Tuning an antibody Fv against a DUF2171 domain-containing protein

A helical phenylalanine is the landmark of this site on the target, a DUF2171 domain-containing protein. Leucines lie nearby, and the neighboring loops and strands carry several acidic side chains.

Target sequence: MVDVSQIKEHAEVIGADGVHVGTVDHVDGDRIKLTKTDSPSTEDGQGQKHHYLPIGLIAEIEGDTVRLSATGQNAVDLFEEAG

Starting Fv: VH: EVQLQESGPSLVKPSQTLSLTCSVTGDSVTLYIWSWIRKFPGNKLEYMGYITNRGRTGYHPSLKSRISITRDTSKNQHYLQLSSVTTEDTATYYCANFPLSYWGEGTLVTVSA VL: DIVLTQSPATLSVTPGDSVSLSCRASQSVKDVLHWYQQKSHESPRLLIKYASKLDSGIPSRFSGSGSGTDFTLSINSVETEDFGMYFCQQVEDLITTFGGGTKLEIK

Predicted starting complex, target first:
Amino acid sequence: MVDVSQIKEHAEVIGADGVHVGTVDHVDGDRIKLTKTDSPSTEDGQGQKHHYLPIGLIAEIEGDTVRLSATGQNAVDLFEEAG
Amino acid sequence: EVQLQESGPSLVKPSQTLSLTCSVTGDSVTLYIWSWIRKFPGNKLEYMGYITNRGRTGYHPSLKSRISITRDTSKNQHYLQLSSVTTEDTATYYCANFPLSYWGEGTLVTVSA
Amino acid sequence: DIVLTQSPATLSVTPGDSVSLSCRASQSVKDVLHWYQQKSHESPRLLIKYASKLDSGIPSRFSGSGSGTDFTLSINSVETEDFGMYFCQQVEDLITTFGGGTKLEIK
């Protein structure tokens, strides 16, 4: 497990393939809480919810970047959850 | 630190179900995505499948009809079941996290009459 | 399925030689390719991640290069402890795949 204390507020979260996934709000227990950086006018009207990723998906922390072990698309499709 | 240990029978008869346990120590099973991998005679590796932190599974297409990966959070374990085995399923079986930075020691399972 | 083809299948060398192992993907995996070493009776050990990044504790004689479909693992001045199997792995798909391996053996 990477040292989650090294995760900076506002760090960029990218997939293993470099694709942007979100921006860190803070670590919330066993999950990374992402900011509400996207438009609140999403298709389903869910744009005001924070999204979360499991800390176990973190492959490494590279300065101000959190790199996931899955591609960005897989992270969003399979692991991201709305709060 | 996270440690992984496979356990289960080393000999299984054809047509039976192979059942293996991965015991996780040093951290909660719910913090990781877990994988099963096997190494055939001749040194070929096959990624068998995964189970996510939410319990969702994904399996290798060639195994999809015969494989089940499950977990028990109260015992801090995850499991592999492979039904209807043949001698072609003889391999060393490993549990690992995703992205395969922590591996168990592996357990040889022989399928033989 | 993304197929990874490793070559050569076997590489016989004398300690001190420098070698390169090839891994070719059937379609682009960007840089999401890892290299593992597996010695006899041991579990695989991660050497190189994301094509070129050396994992912690791995000797600097190991290096990786490439992107897209064509990748190379290089060992500068092979040591006796380096003999064993080497595998590449793509993680572009969540059901990841491995190459067939290259056996590095003493000449």

Nothing here is measured in a lab: the structures and the effect of every mutation are computed predictions. Numbering is sequential along each chain. Antibody residues are marked VH or VL, and unmarked residues belong to the target. Each variant is built on and compared with the incumbent, the best design so far.

Take VH D27Y, in CDR-H1: predicted binding is level with the starting design, which remains the incumbent. VH Asp27 only grazes Met1, whereas tyrosine packs against it. Extra contact with a chain terminus, often a mobile spot, seems to be worth little.

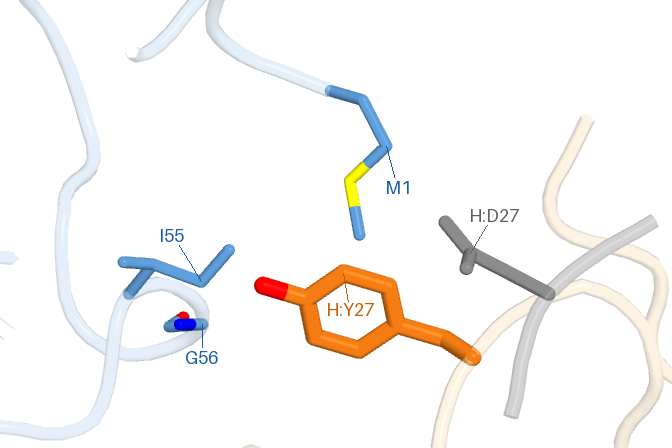
VH D27Y near Met1, Ile55 and Gly56, with the old side chain gray, the new one orange and target residues blue. Only one of the repeated predictions is pictured each time, with dashes for its possible hydrogen bonds; the description keeps to bonds found in a majority of the models.

Here's what VL K30N does in CDR-L1: it leaves predicted affinity about the same. VL Lys30 packs on Asp17 and forms a salt bridge with it, while asparagine has no steady contact. Elsewhere, VH Ile33 and VH Thr52 leave Phe79, and VH gains contacts with Pro54, Leu78 and Glu80. The salt bridge looks dispensable, though that rearrangement may mask its loss.

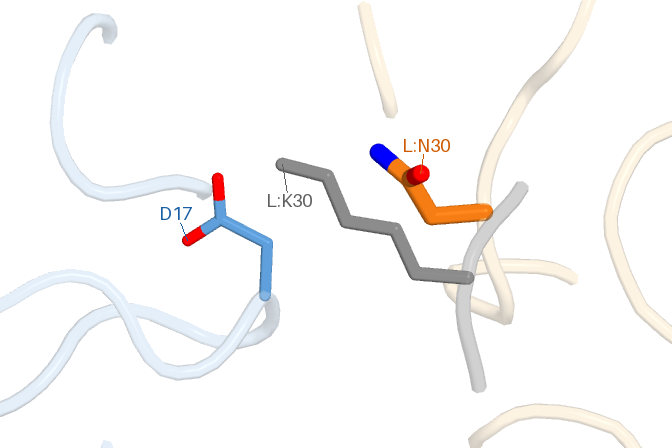
VL K30N beside Asp17.

The VL K30E variant is predicted to be a far worse binder than the incumbent. It cannot be placed confidently on the target, so its contacts are unknown. Since neutral asparagine is tolerated, the likely problem is repulsion: glutamate would face Asp17, which already has VL Glu92 close by.

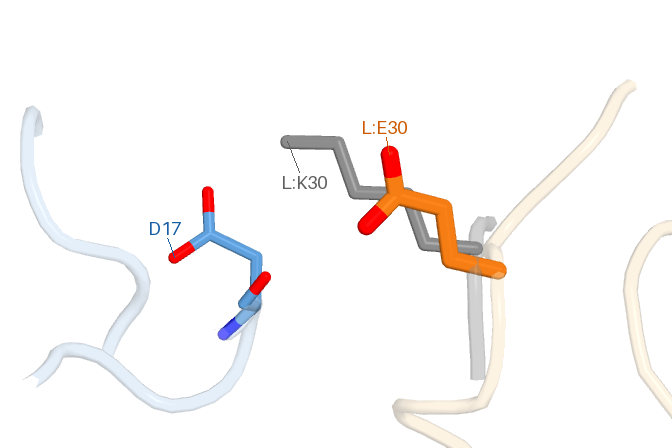
VL K30E beside Asp17.

For VH N53I, in CDR-H2, the computed result is a loss in binding. VH Asn53 rests against Pro54, and the isoleucine variant yields no reliable binding geometry. A branched, nonpolar side chain may suit this spot less well than a small amide.

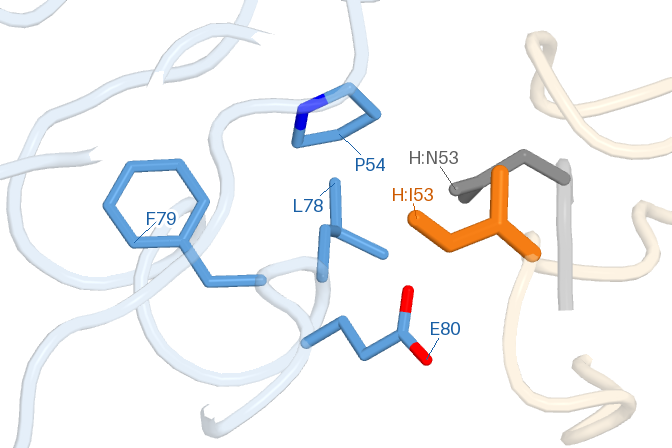
VH N53I near Pro54, Leu78, Phe79 and Glu80.

VH L31R, in CDR-H1, keeps predicted affinity roughly unchanged. VH Leu31 packs on Asp30 and makes a backbone-to-backbone hydrogen bond with Gly56. Arginine lies against Ile55 instead and forms no salt bridge with Asp30, so this looks like an even trade of contacts.

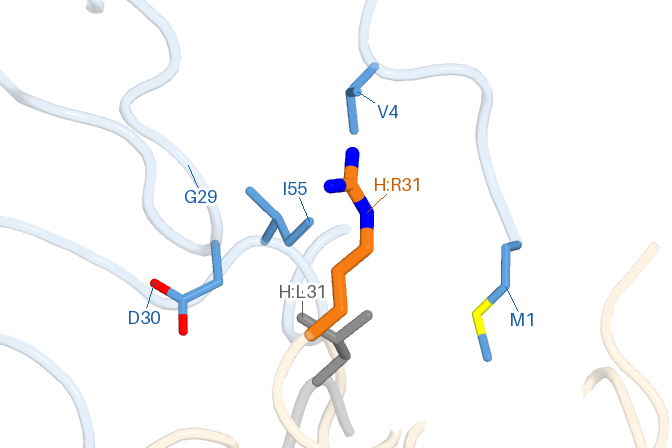
VH L31R near Met1, Val4, Gly29, Asp30 and Ile55.

With VH N53L, the model predicts a weaker binder than the incumbent. Again, an uncertain complex replaces the one in which VH Asn53 touches Pro54. Leucine lacks isoleucine's beta branch, so the shared problem is more likely added hydrophobic bulk or the missing amide.

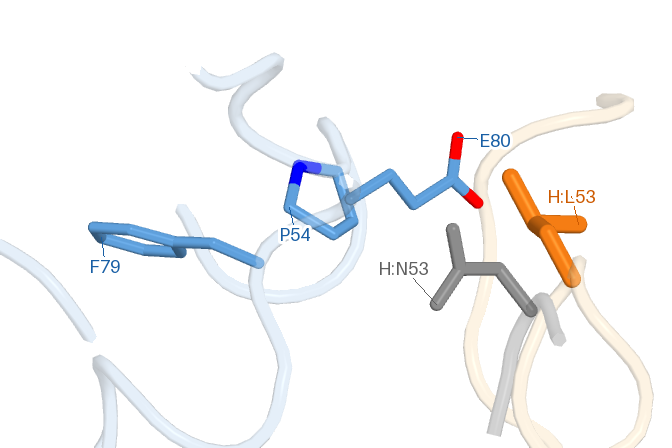
VH N53L near Pro54, Phe79 and Glu80.

For VL Y50W, in CDR-L2, the result is a gain in predicted binding, and it becomes the incumbent. VL Tyr50 packs on Ala16 and Arg67. Tryptophan keeps both, extends to Ala59 and Glu60, and hydrogen bonds to the backbone of Ala16. The indole probably suits this patch because it offers a broader face together with an NH donor.

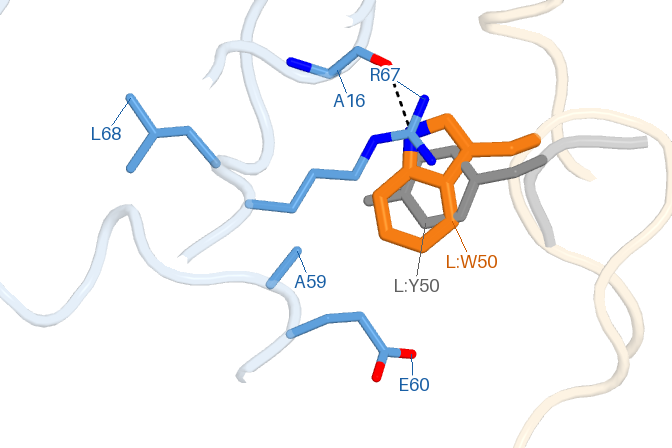
VL Y50W among Ala16, Ala59, Glu60, Arg67 and Leu68.

VH Y32W, in CDR-H1, lowers predicted affinity relative to the new incumbent. VH Tyr32 packs on Met1, but tryptophan finds no lasting partner, and neighboring VH Ile33 loses Leu57. The larger ring may disturb how this loop sits.

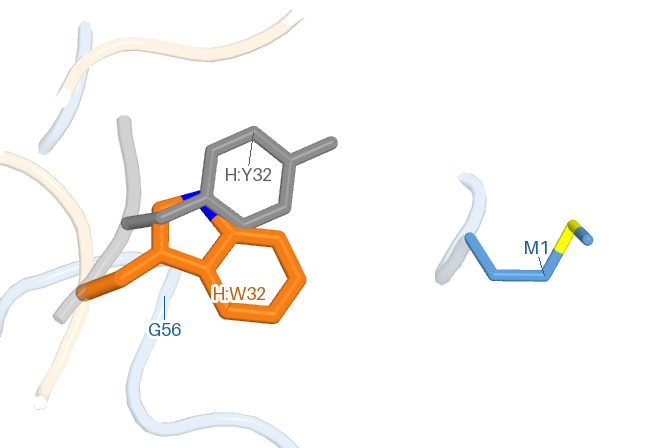
VH Y32W near Met1 and Gly56.

The VH R56Q variant, in CDR-H2, is expected to bind about as well as the incumbent. VH Arg56 packs on Leu78 and hydrogen bonds to its backbone, while glutamine just brushes that residue. Those arginine contacts apparently contribute little.

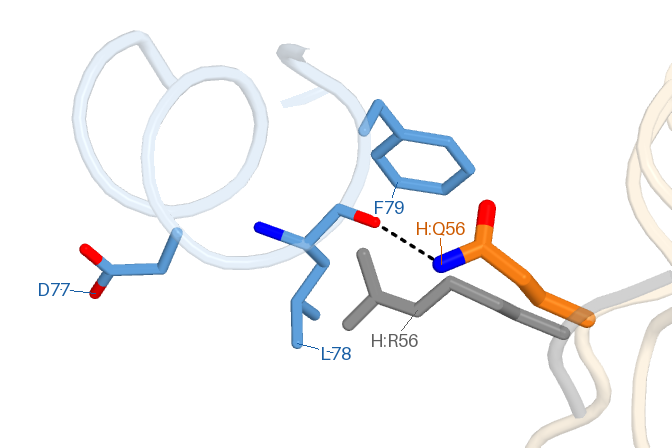
VH R56Q near Asp77, Leu78 and Phe79.

Binding of the VL V32Y variant, in CDR-L1, is computed to fall far below the incumbent's. VL Val32 sits against Ala16 and Asp17, and with tyrosine there is no dependable model of the complex. A plausible reading is that the ring is too large for the space beside this target loop.

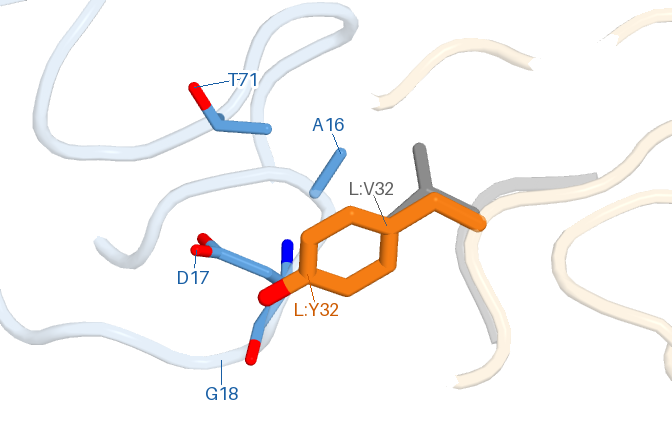
VL V32Y laid onto the earlier design's pose, near Ala16, Asp17, Gly18 and Thr71.

VH F98L, in CDR-H3, leaves modelled affinity about where it is. VH Phe98 packs on Leu57, Ser69 and Ala70, whereas leucine only skims Gly56, Leu57 and Ser69. An aromatic ring does not appear essential here.

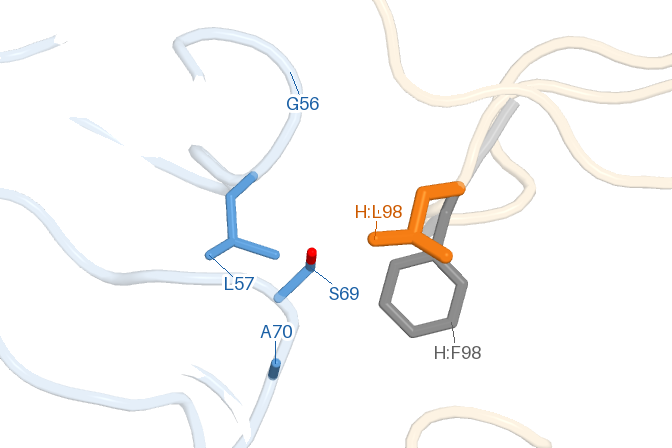
VH F98L near Gly56, Leu57, Ser69 and Ala70.

The VL L94I variant, in CDR-L3, is predicted to be a better binder and takes over as incumbent, with VL Y50W retained. Both leucine and isoleucine pack on Leu78 and Phe79, and elsewhere VH Asn53 loses its contact with Pro54. Those contacts don't explain the gain. Beta branching might refine the fit or steady the loop, but that is a guess.

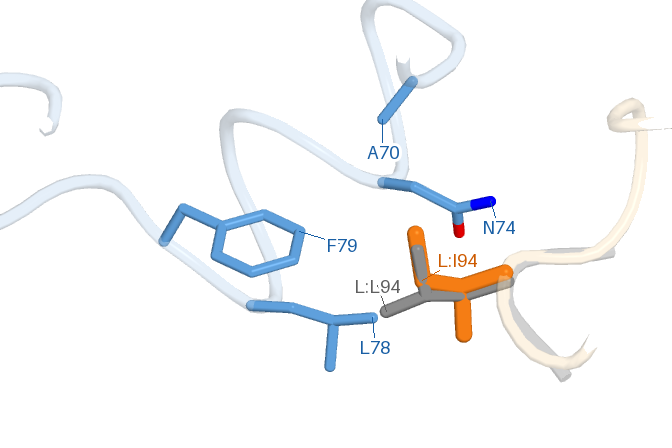
VL L94I near Ala70, Asn74, Leu78 and Phe79.

For VH F98W, the prediction is a loss against that incumbent. VH Phe98 now packs on Leu57 and Ser69, and tryptophan trades that packing for a hydrogen bond to Ser69, while VL Lys53 gains packing on Glu60. Given that the smaller leucine is tolerated, the indole is probably too bulky to settle against Leu57.

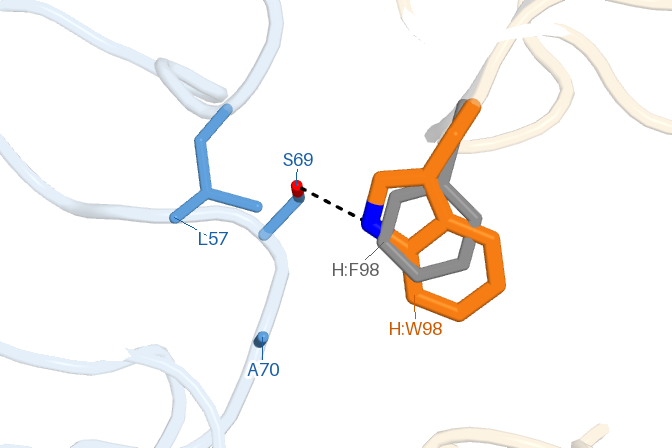
VH F98W near Leu57, Ser69 and Ala70.

VL K53T, in CDR-L2, makes little difference to predicted affinity. VL Lys53 forms salt bridges with Glu60 and Glu62, threonine holds no steady contact, and VH Asn53 returns to Pro54. Surface salt bridges often add little because water competes for the charges, which may be the case here.

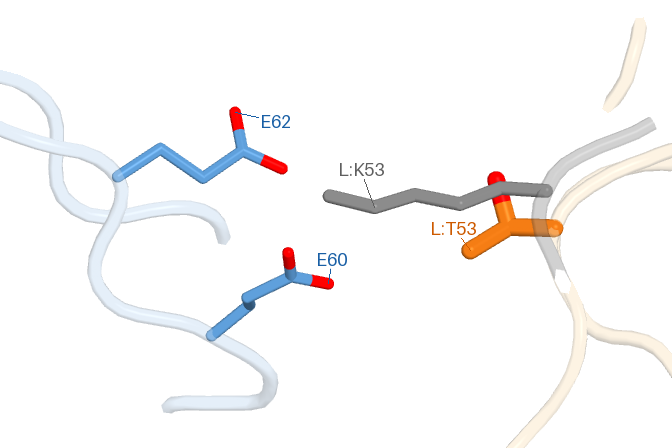
VL K53T beside Glu60 and Glu62.

The VH P99T variant, in CDR-H3, is modelled as roughly equal to the incumbent, which stays. VH Pro99 packs on Ser69, and threonine adds Ala59. VH Val2 and VH Trp34 also pick up Met1, and VH Tyr32 reaches Ile55, but VH Ile33, VH Tyr50 and VH Thr52 all lose Phe79. The gains and losses seem to cancel.

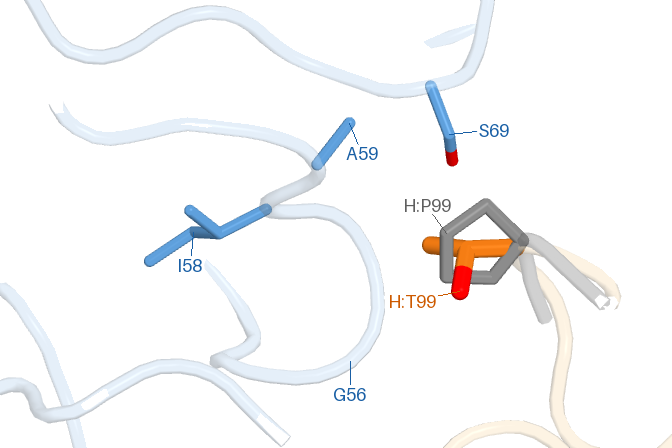
VH P99T near Gly56, Ile58, Ala59 and Ser69.

The best design overall is VL Y50W/L94I, with VH unchanged. It is predicted to bind far better than the start, although the modelled interface is only moderately confident.

Final Fv: VH: EVQLQESGPSLVKPSQTLSLTCSVTGDSVTLYIWSWIRKFPGNKLEYMGYITNRGRTGYHPSLKSRISITRDTSKNQHYLQLSSVTTEDTATYYCANFPLSYWGEGTLVTVSA VL: DIVLTQSPATLSVTPGDSVSLSCRASQSVKDVLHWYQQKSHESPRLLIKWASKLDSGIPSRFSGSGSGTDFTLSINSVETEDFGMYFCQQVEDIITTFGGGTKLEIK

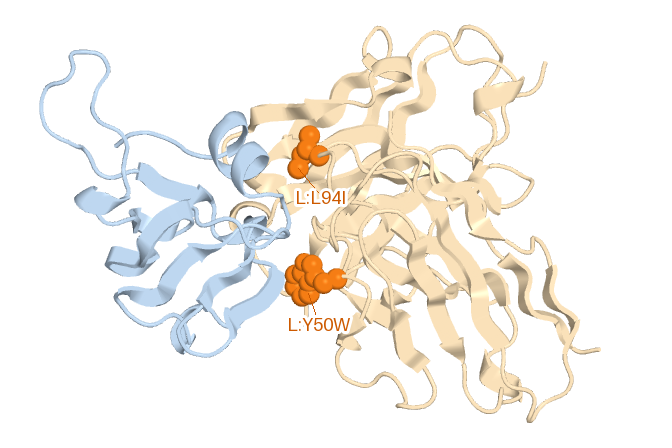
The final complex, with the target pale blue, the binder pale orange and the side chains that differ from the start as orange spheres.

So what does this target want? The predictions favor close, shape-matched packing on two patches. At one, tryptophan at VL 50 spans Ala59, Glu60 and Arg67 and hydrogen bonds to the Ala16 backbone, with compact VL Val32 against Ala16 and Asp17. At the other, isoleucine at VL 94 meets Leu78 and Phe79, and VH Ile33, VH Tyr50 and VH Thr52 also pack on Phe79.

Around these patches, the predictions favor phenylalanine or leucine at VH 98, tyrosine at VH 32, and asparagine at VH 53, which hydrogen bonds to Asp30 in the final model. The positive charges at VL 30, VL 53 and VH 56 can each give way to a neutral polar residue at little predicted cost. The salt bridges from VL Asp31 to Arg67, VL Lys49 to Glu60 and VH Arg54 to Asp30 are untested.

The predictions argue most strongly against a negative charge at VL 30, facing Asp17, and a large ring at VL 32. They also disfavor tryptophan at VH 32 or VH 98, and leucine or isoleucine at VH 53.